The target was a DUF7674 domain-containing protein from Gammaproteobacteria.

Target sequence: MIDKEDAIKRLVKAYPYYLDELQRSMSSFLGGEGEILWFMMISSALSTAVTNSFTSNNYEFSDALFLEIENLIENGSQEVSDIVCTGFLESMQNQTKLPSRYWAPLLGKRATDFCKAMDDFHGVKTEGLVCYKA

Starting minibinder sequence: DDDDDDDEEREELEELLRRLRRGFRIFKREMREKKRLMRRLIDDSDDDDNDELEEALEDMEEEYDAVAERYSRLIQKLLKKIRELE

Computed backbone of the complex, before any changes:
Amino acid sequence: MIDKEDAIKRLVKAYPYYLDELQRSMSSFLGGEGEILWFMMISSALSTAVTNSFTSNNYEFSDALFLEIENLIENGSQEVSDIVCTGFLESMQNQTKLPSRYWAPLLGKRATDFCKAMDDFHGVKTEGLVCYKA
Amino acid sequence: DDDDDDDEEREELEELLRRLRRGFRIFKREMREKKRLMRRLIDDSDDDDNDELEEALEDMEEEYDAVAERYSRLIQKLLKKIRELE
């Protein structure tokens, strides 16, 4: 089971641009007693890194990243899996201006299932989601 | 066959609901802690320094409001859909 600290280490290893964003903005992810704000660190910094890279037409390491996203949803602790879905994936669907056709095809089955469920309740369609068989 | 599809759909929706409730709770806690820090920095600073901090606090509150609204609507819709499948 992958905990929050291991999840960050895995994401940094898979996607070096995430480390760059963390270093740029680390103070933004600390609370009043110096505690790490894990939801923001995993969701906001990661989605910003992906959006900035893809907007610059840089897709390097993207397959490795989204493979790790799928791994974290499946094998992460409940908290890690929840943050990846409700933080990162939700941010990619609803907060970035990056067209979803650039990132949605990279999602594994579990991430795709989450995004499709969210589409049903938002009344929108995330372009590029792949059809997986159960 | 139709009963099996409804059972699978209900289980998927219940899992999504639990996930959304847990994620939103974490988000609320973290935003509350970050708001507390920003308020202390504003209270401790000179008037000249406050504009940047106040703008950052407004941006954070706008982000919180947008996320909270989306989650509240999703949770309400999920609860309605799950009741329809019972």

All structures and binding outcomes described here were predicted by computation, not measured.

In the first trial, F27I made the starting design a poorer predicted binder. F27, on the binder's first helix, had rested against target F39, and the variant could not be placed reliably. Isoleucine may have been an inadequate replacement in this aromatic pairing.

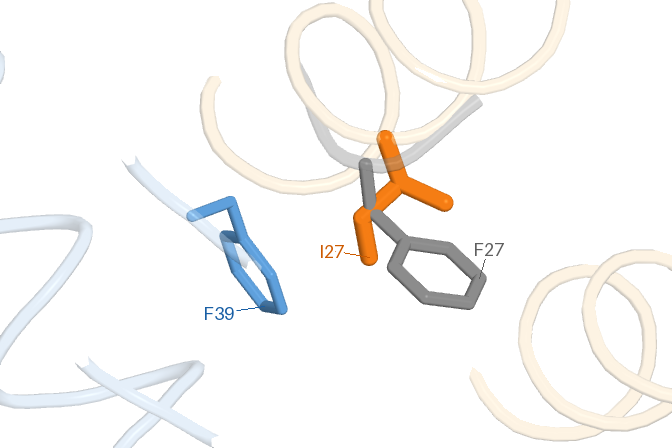
Binder F27I beside target F39, with the old side chain gray, the new one orange and the target blue. Throughout, dashed lines are the polar contacts of just the one model drawn; the text counts only contacts that most of the models share.

G23S+E30D lowered computed binding. Binder G23 had grazed target F39 and T86, while binder E30 had hydrogen-bonded to the backbone of target W38, F39 and M40. Crowding at 23 or a shorter reach at 30 could have been responsible, but the variant's pose was uncertain.

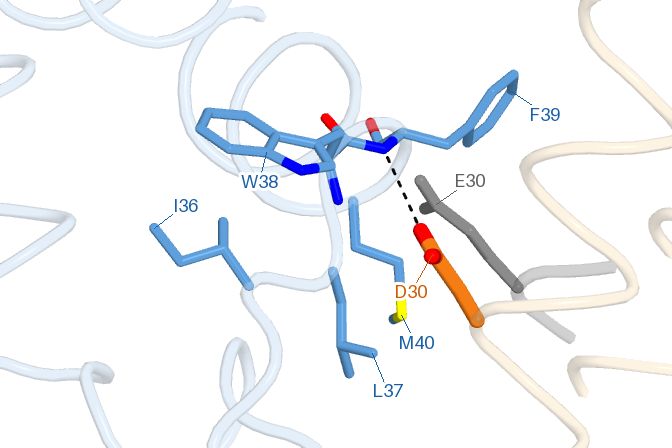
Binder E30D with target residues I36 to M40.

I26L+K34N+R40K+V67A was predicted to diminish binding. Binder I26 had contacted target F39 and E79, and binder K34 had hydrogen-bonded to the target's S28 backbone, whereas R40 and V67 were peripheral. This cast suspicion on positions 26 and 34, although no dependable pose emerged.

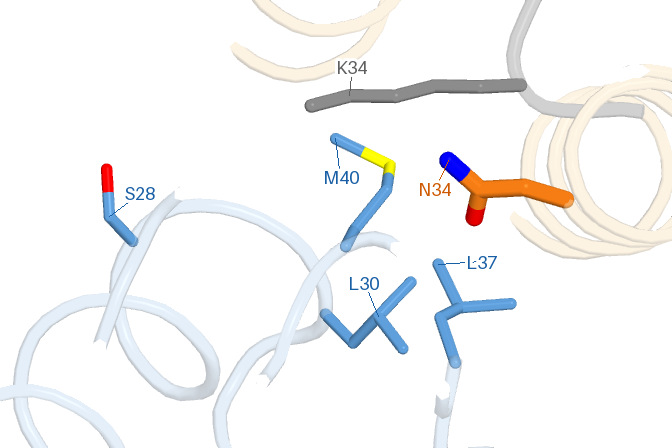
Binder K34N with target S28, L30, L37 and M40.

With L16F+K34N, computed binding went down sharply. Binder L16 had lain against target F114 and F121, and K34 had reached target S28 and L37. Without a reliable model of the complex, the effects of the bulkier ring and the shorter, neutral asparagine could not be separated.

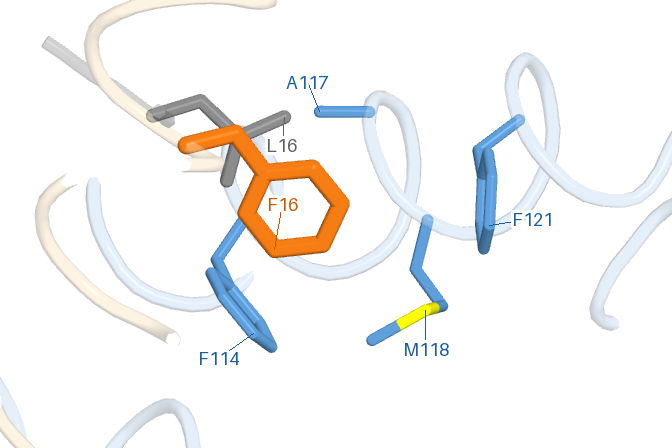
Binder L16F with target F114, A117, M118 and F121.

I26M+L37Y gave a better predicted binder and became the current lead. Binder M26 kept the contacts with target F39 and E79 and also reached I83, while Y37 covered target G31 and G32 as leucine had. Flexible methionine plausibly fitted this largely nonpolar patch better, though neither substitution was tested alone.

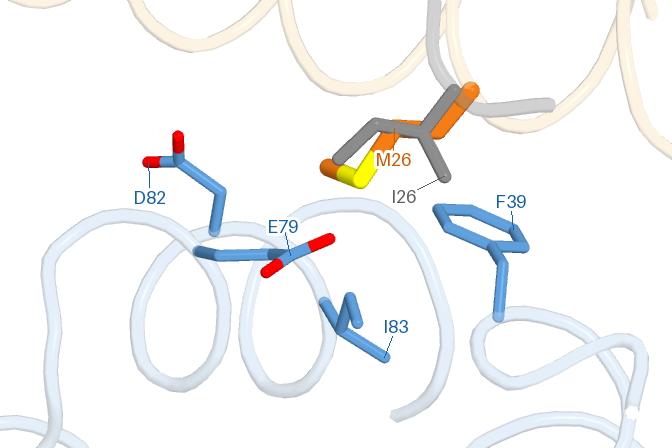
Binder I26M with target F39, E79, D82 and I83.

E63K left computed binding about the same and was not kept. On the binder's second helix, E63 had only brushed target Q95, and lysine found no consistent partner, suggesting that charge mattered little there.

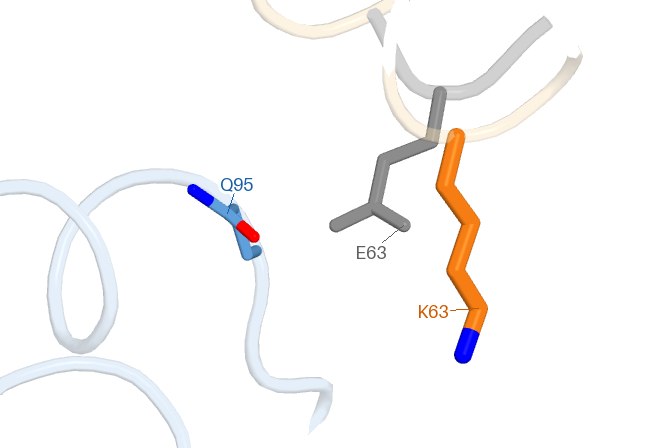
Binder E63K near target Q95.

The M26Q variant was expected to be a weaker binder than the current lead. Glutamine still met target F39 and I83 and even hydrogen-bonded to E79, but binder E30 lost its packing against target M40. The new bond may not have repaid the cost of placing a polar amide against hydrophobic side chains.

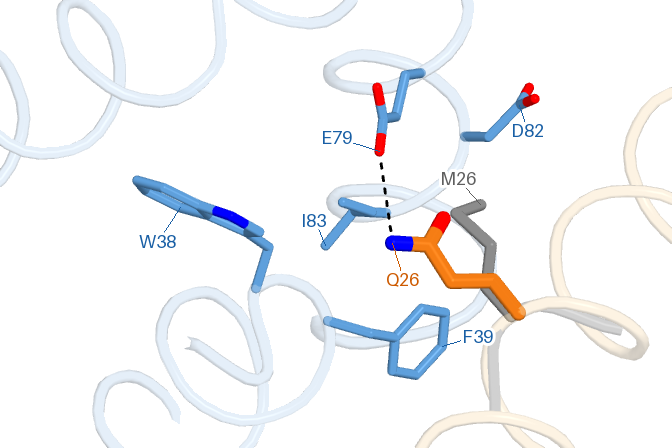
Binder M26Q with target F39, E79 and I83.

R22P+R36Y greatly diminished predicted binding. Binder R22 and R36 had formed salt bridges with target D82 and E33, respectively; proline scarcely reached D82, and tyrosine made no lasting contact. Proline, lacking a backbone amide hydrogen, may also have disturbed the first helix.

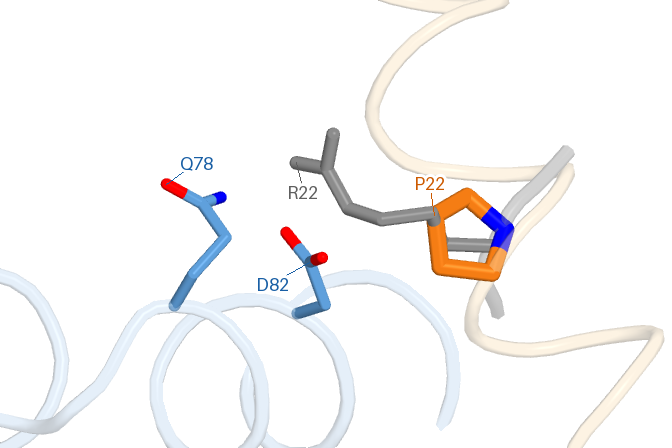
Binder R22P with target Q78 and D82.

L16Y+R19E+R22K+F27L produced a far poorer predicted binder, with no trustworthy pose. Binder R19 and R22 had both formed salt bridges with target D82, so a glutamate at 19 probably introduced repulsion. Altered packing of binder positions 16 and 27 against target F114 and F39 could also have contributed.

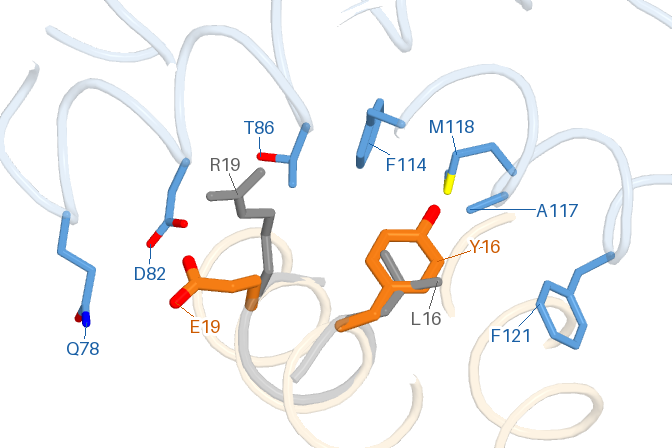
Binder R19E and L16Y, laid onto the earlier design's pose, with target D82, T86, F114 and F121.

Computed binding fell steeply with M26I+K34Q+Y37L+E52D. Binder I26 lost target F39, Q34 lost target S28 and M40, and L37 no longer covered target G31 and G32, while position 52 remained without a steady partner. The thinner packing along the first helix likely accounted for the fall.

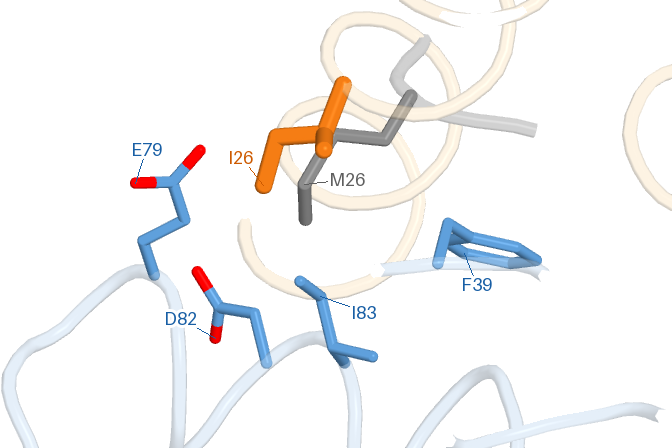
Binder M26I with target F39, E79, D82 and I83.

M26L+R36E was expected to bind much more weakly. Leucine retained methionine's target partners, F39, E79 and I83, so the contacts at 26 offered no explanation. R36E removed the salt bridge to target E33 and put a negative charge near an acidic loop, a plausible but unisolated cause.

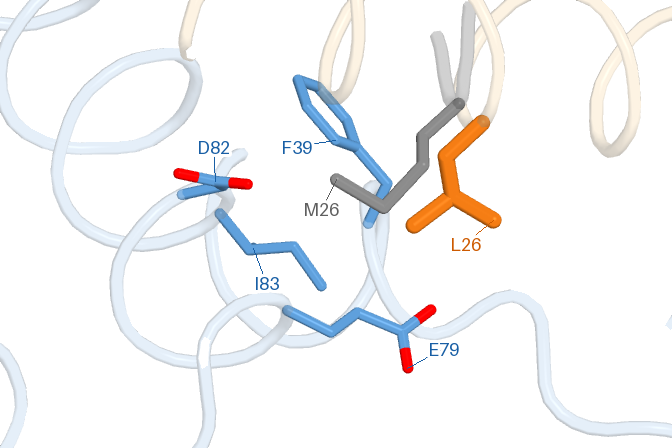
Binder M26L with target F39, E79, D82 and I83.

G23I reduced computed binding. Isoleucine gained packing against target F39, D82 and I83, but binder R19, L20 and E30 lost theirs against target T86, M118 and M40, respectively. Although other contacts formed, the added bulk may have shifted a helix that glycine had allowed to sit close.

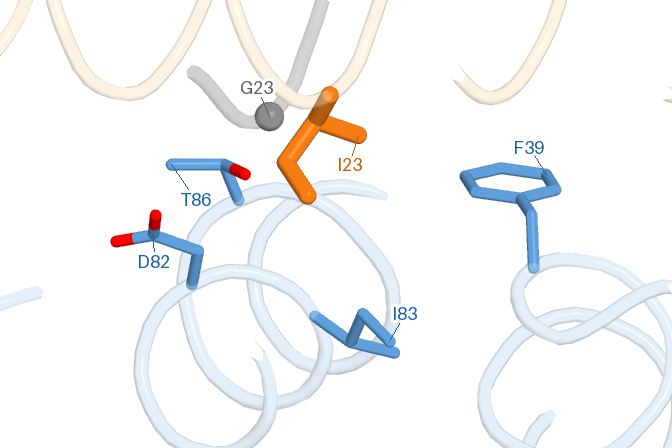
Binder G23I with target F39, D82, I83 and T86.

E30K was predicted to diminish binding severely, and the variant could not be positioned with confidence. The binder's glutamate had hydrogen-bonded to the backbone of target W38, F39 and M40, at the start of a helix. Exposed amides at such sites favor a negatively charged acceptor, a role lysine cannot fill.

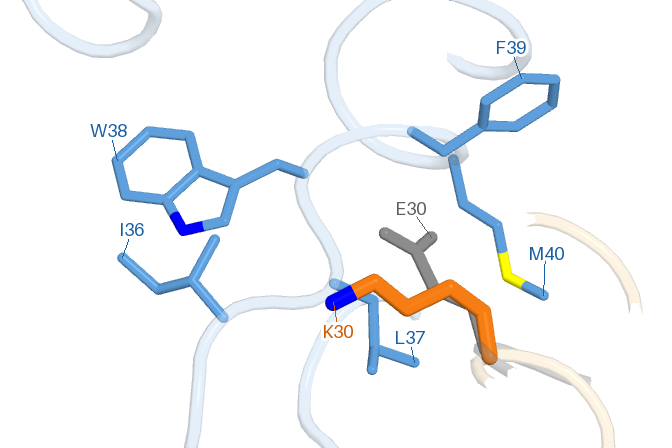
Binder E30K, laid onto the earlier design's pose, with target I36 to M40.

R19K+E33A+K34Y+Y71I made a much poorer predicted binder. Binder K19 preserved the polar links to target S81 and D82 but lost C85 and T86. Binder Y34 kept only target L37, and I71 exchanged a hydrogen bond to the target's T86 backbone for contact with F39. These losses apparently outweighed any relief of repulsion between binder E33 and target E35.

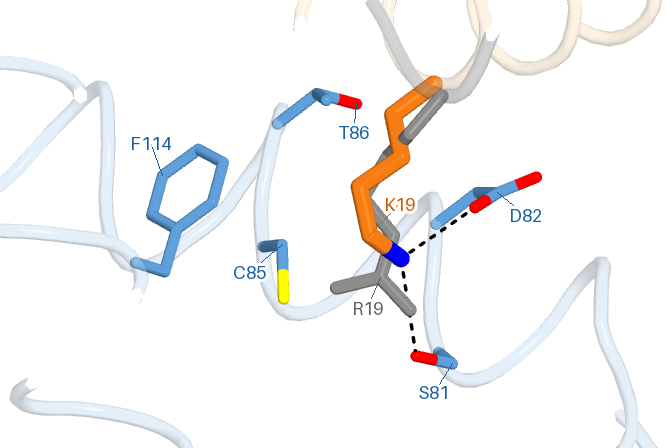
Binder R19K with target S81, D82, C85, T86 and F114.

L16F alone was predicted to boost binding and was carried into the current lead. Where leucine had touched only target F114, phenylalanine also reached A117 and M118, probably filling this hydrophobic surface more completely. The earlier decline with L16F+K34N therefore pointed toward K34N, although the surrounding sequence had differed.

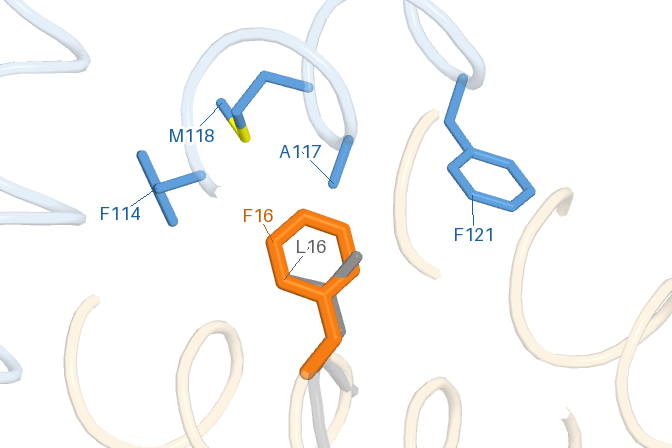
Binder L16F among target F114, A117, M118 and F121.

K34R+Y37K+R40Q+E61M made essentially no difference to computed binding, and the current lead stood. Binder R34 maintained the hydrogen bond to the target's S28 backbone, and K37 lay over target G31 and G32, suggesting that other long side chains could serve here. Q40 gave up a hydrogen bond to target G32, and M61 had no steady contact.

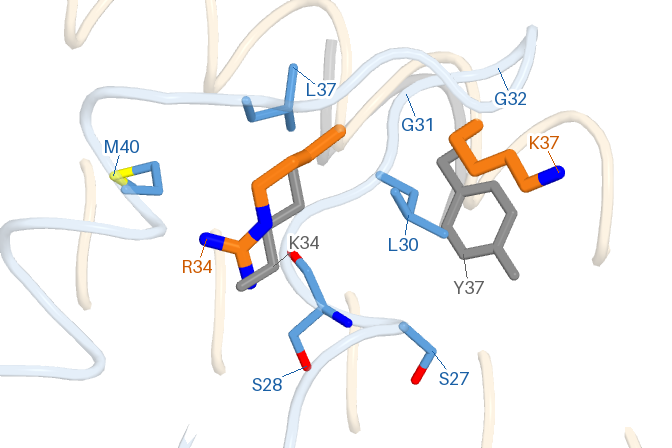
Binder K34R and Y37K with target S28, G31, G32 and L37.

Computed binding went up with E30D+E33K+R40Q+L78V, and all four substitutions were kept. Binder D30 still hydrogen-bonded to the backbone of target F39 and M40, though no longer W38. K33 lay against target L37 and removed a like-charge pairing with target E35; Q40 lost contact with target G32, and V78 stayed on target F121. Charge relief was a plausible source of the gain, but no substitution was isolated.

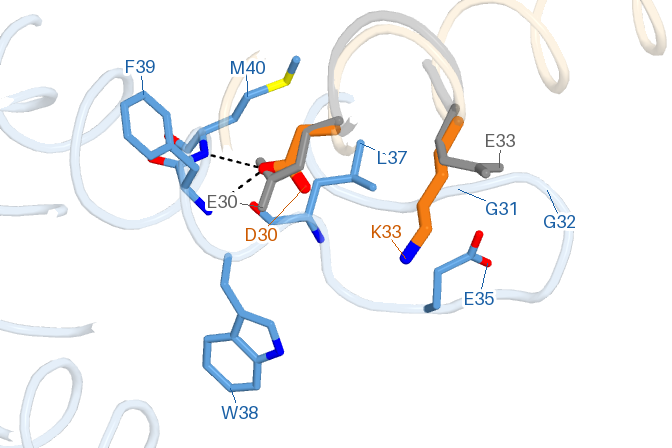
Binder E30D and E33K with target E35, L37, W38, F39 and M40.

This design was the best overall and a far better predicted binder than the start, from which it differed by L16F+I26M+E30D+E33K+L37Y+R40Q+L78V.

Final sequence: DDDDDDDEEREELEEFLRRLRRGFRMFKRDMRKKKRYMRQLIDDSDDDDNDELEEALEDMEEEYDAVAERYSRLIQKVLKKIRELE

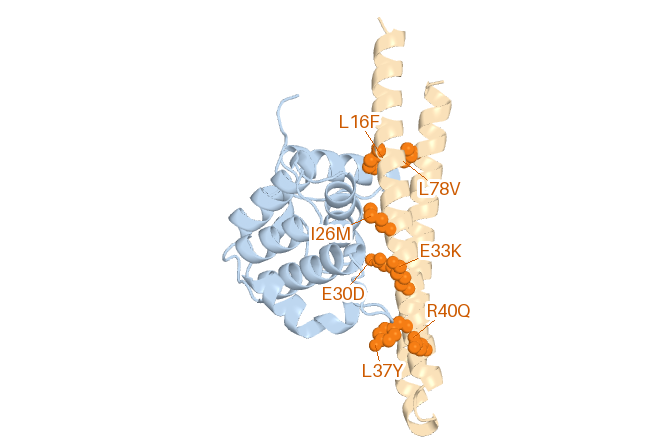
The final complex, with the target pale blue, the binder pale orange and side chains differing from the start as orange spheres.

Taken together, the predictions favored a binder whose first helix combined hydrophobic packing with well-placed charges. The preferred nonpolar residues were phenylalanine at 16 against target F114, A117 and M118, methionine at 26 against target F39 and I83, and phenylalanine at 27, with glycine leaving room at 23. Position 30 called for a carboxylate facing the target backbone around F39 and M40. Evidence from combined substitutions also supported arginines at 19 and 22 beside target D82, and long, basic side chains at 33, 34 and 36 along the target's acidic loop. The second helix contributed R70 and Y71 near target E90 and T86, and L74 and V78 against target F121, though none was tested alone. The predictions disfavored lysine at 30, a polar amide at 26, bulk at 23 and loss of the ring at 27, and, less certainly, proline at 22, asparagine at 34 and acidic residues at 19 or 36.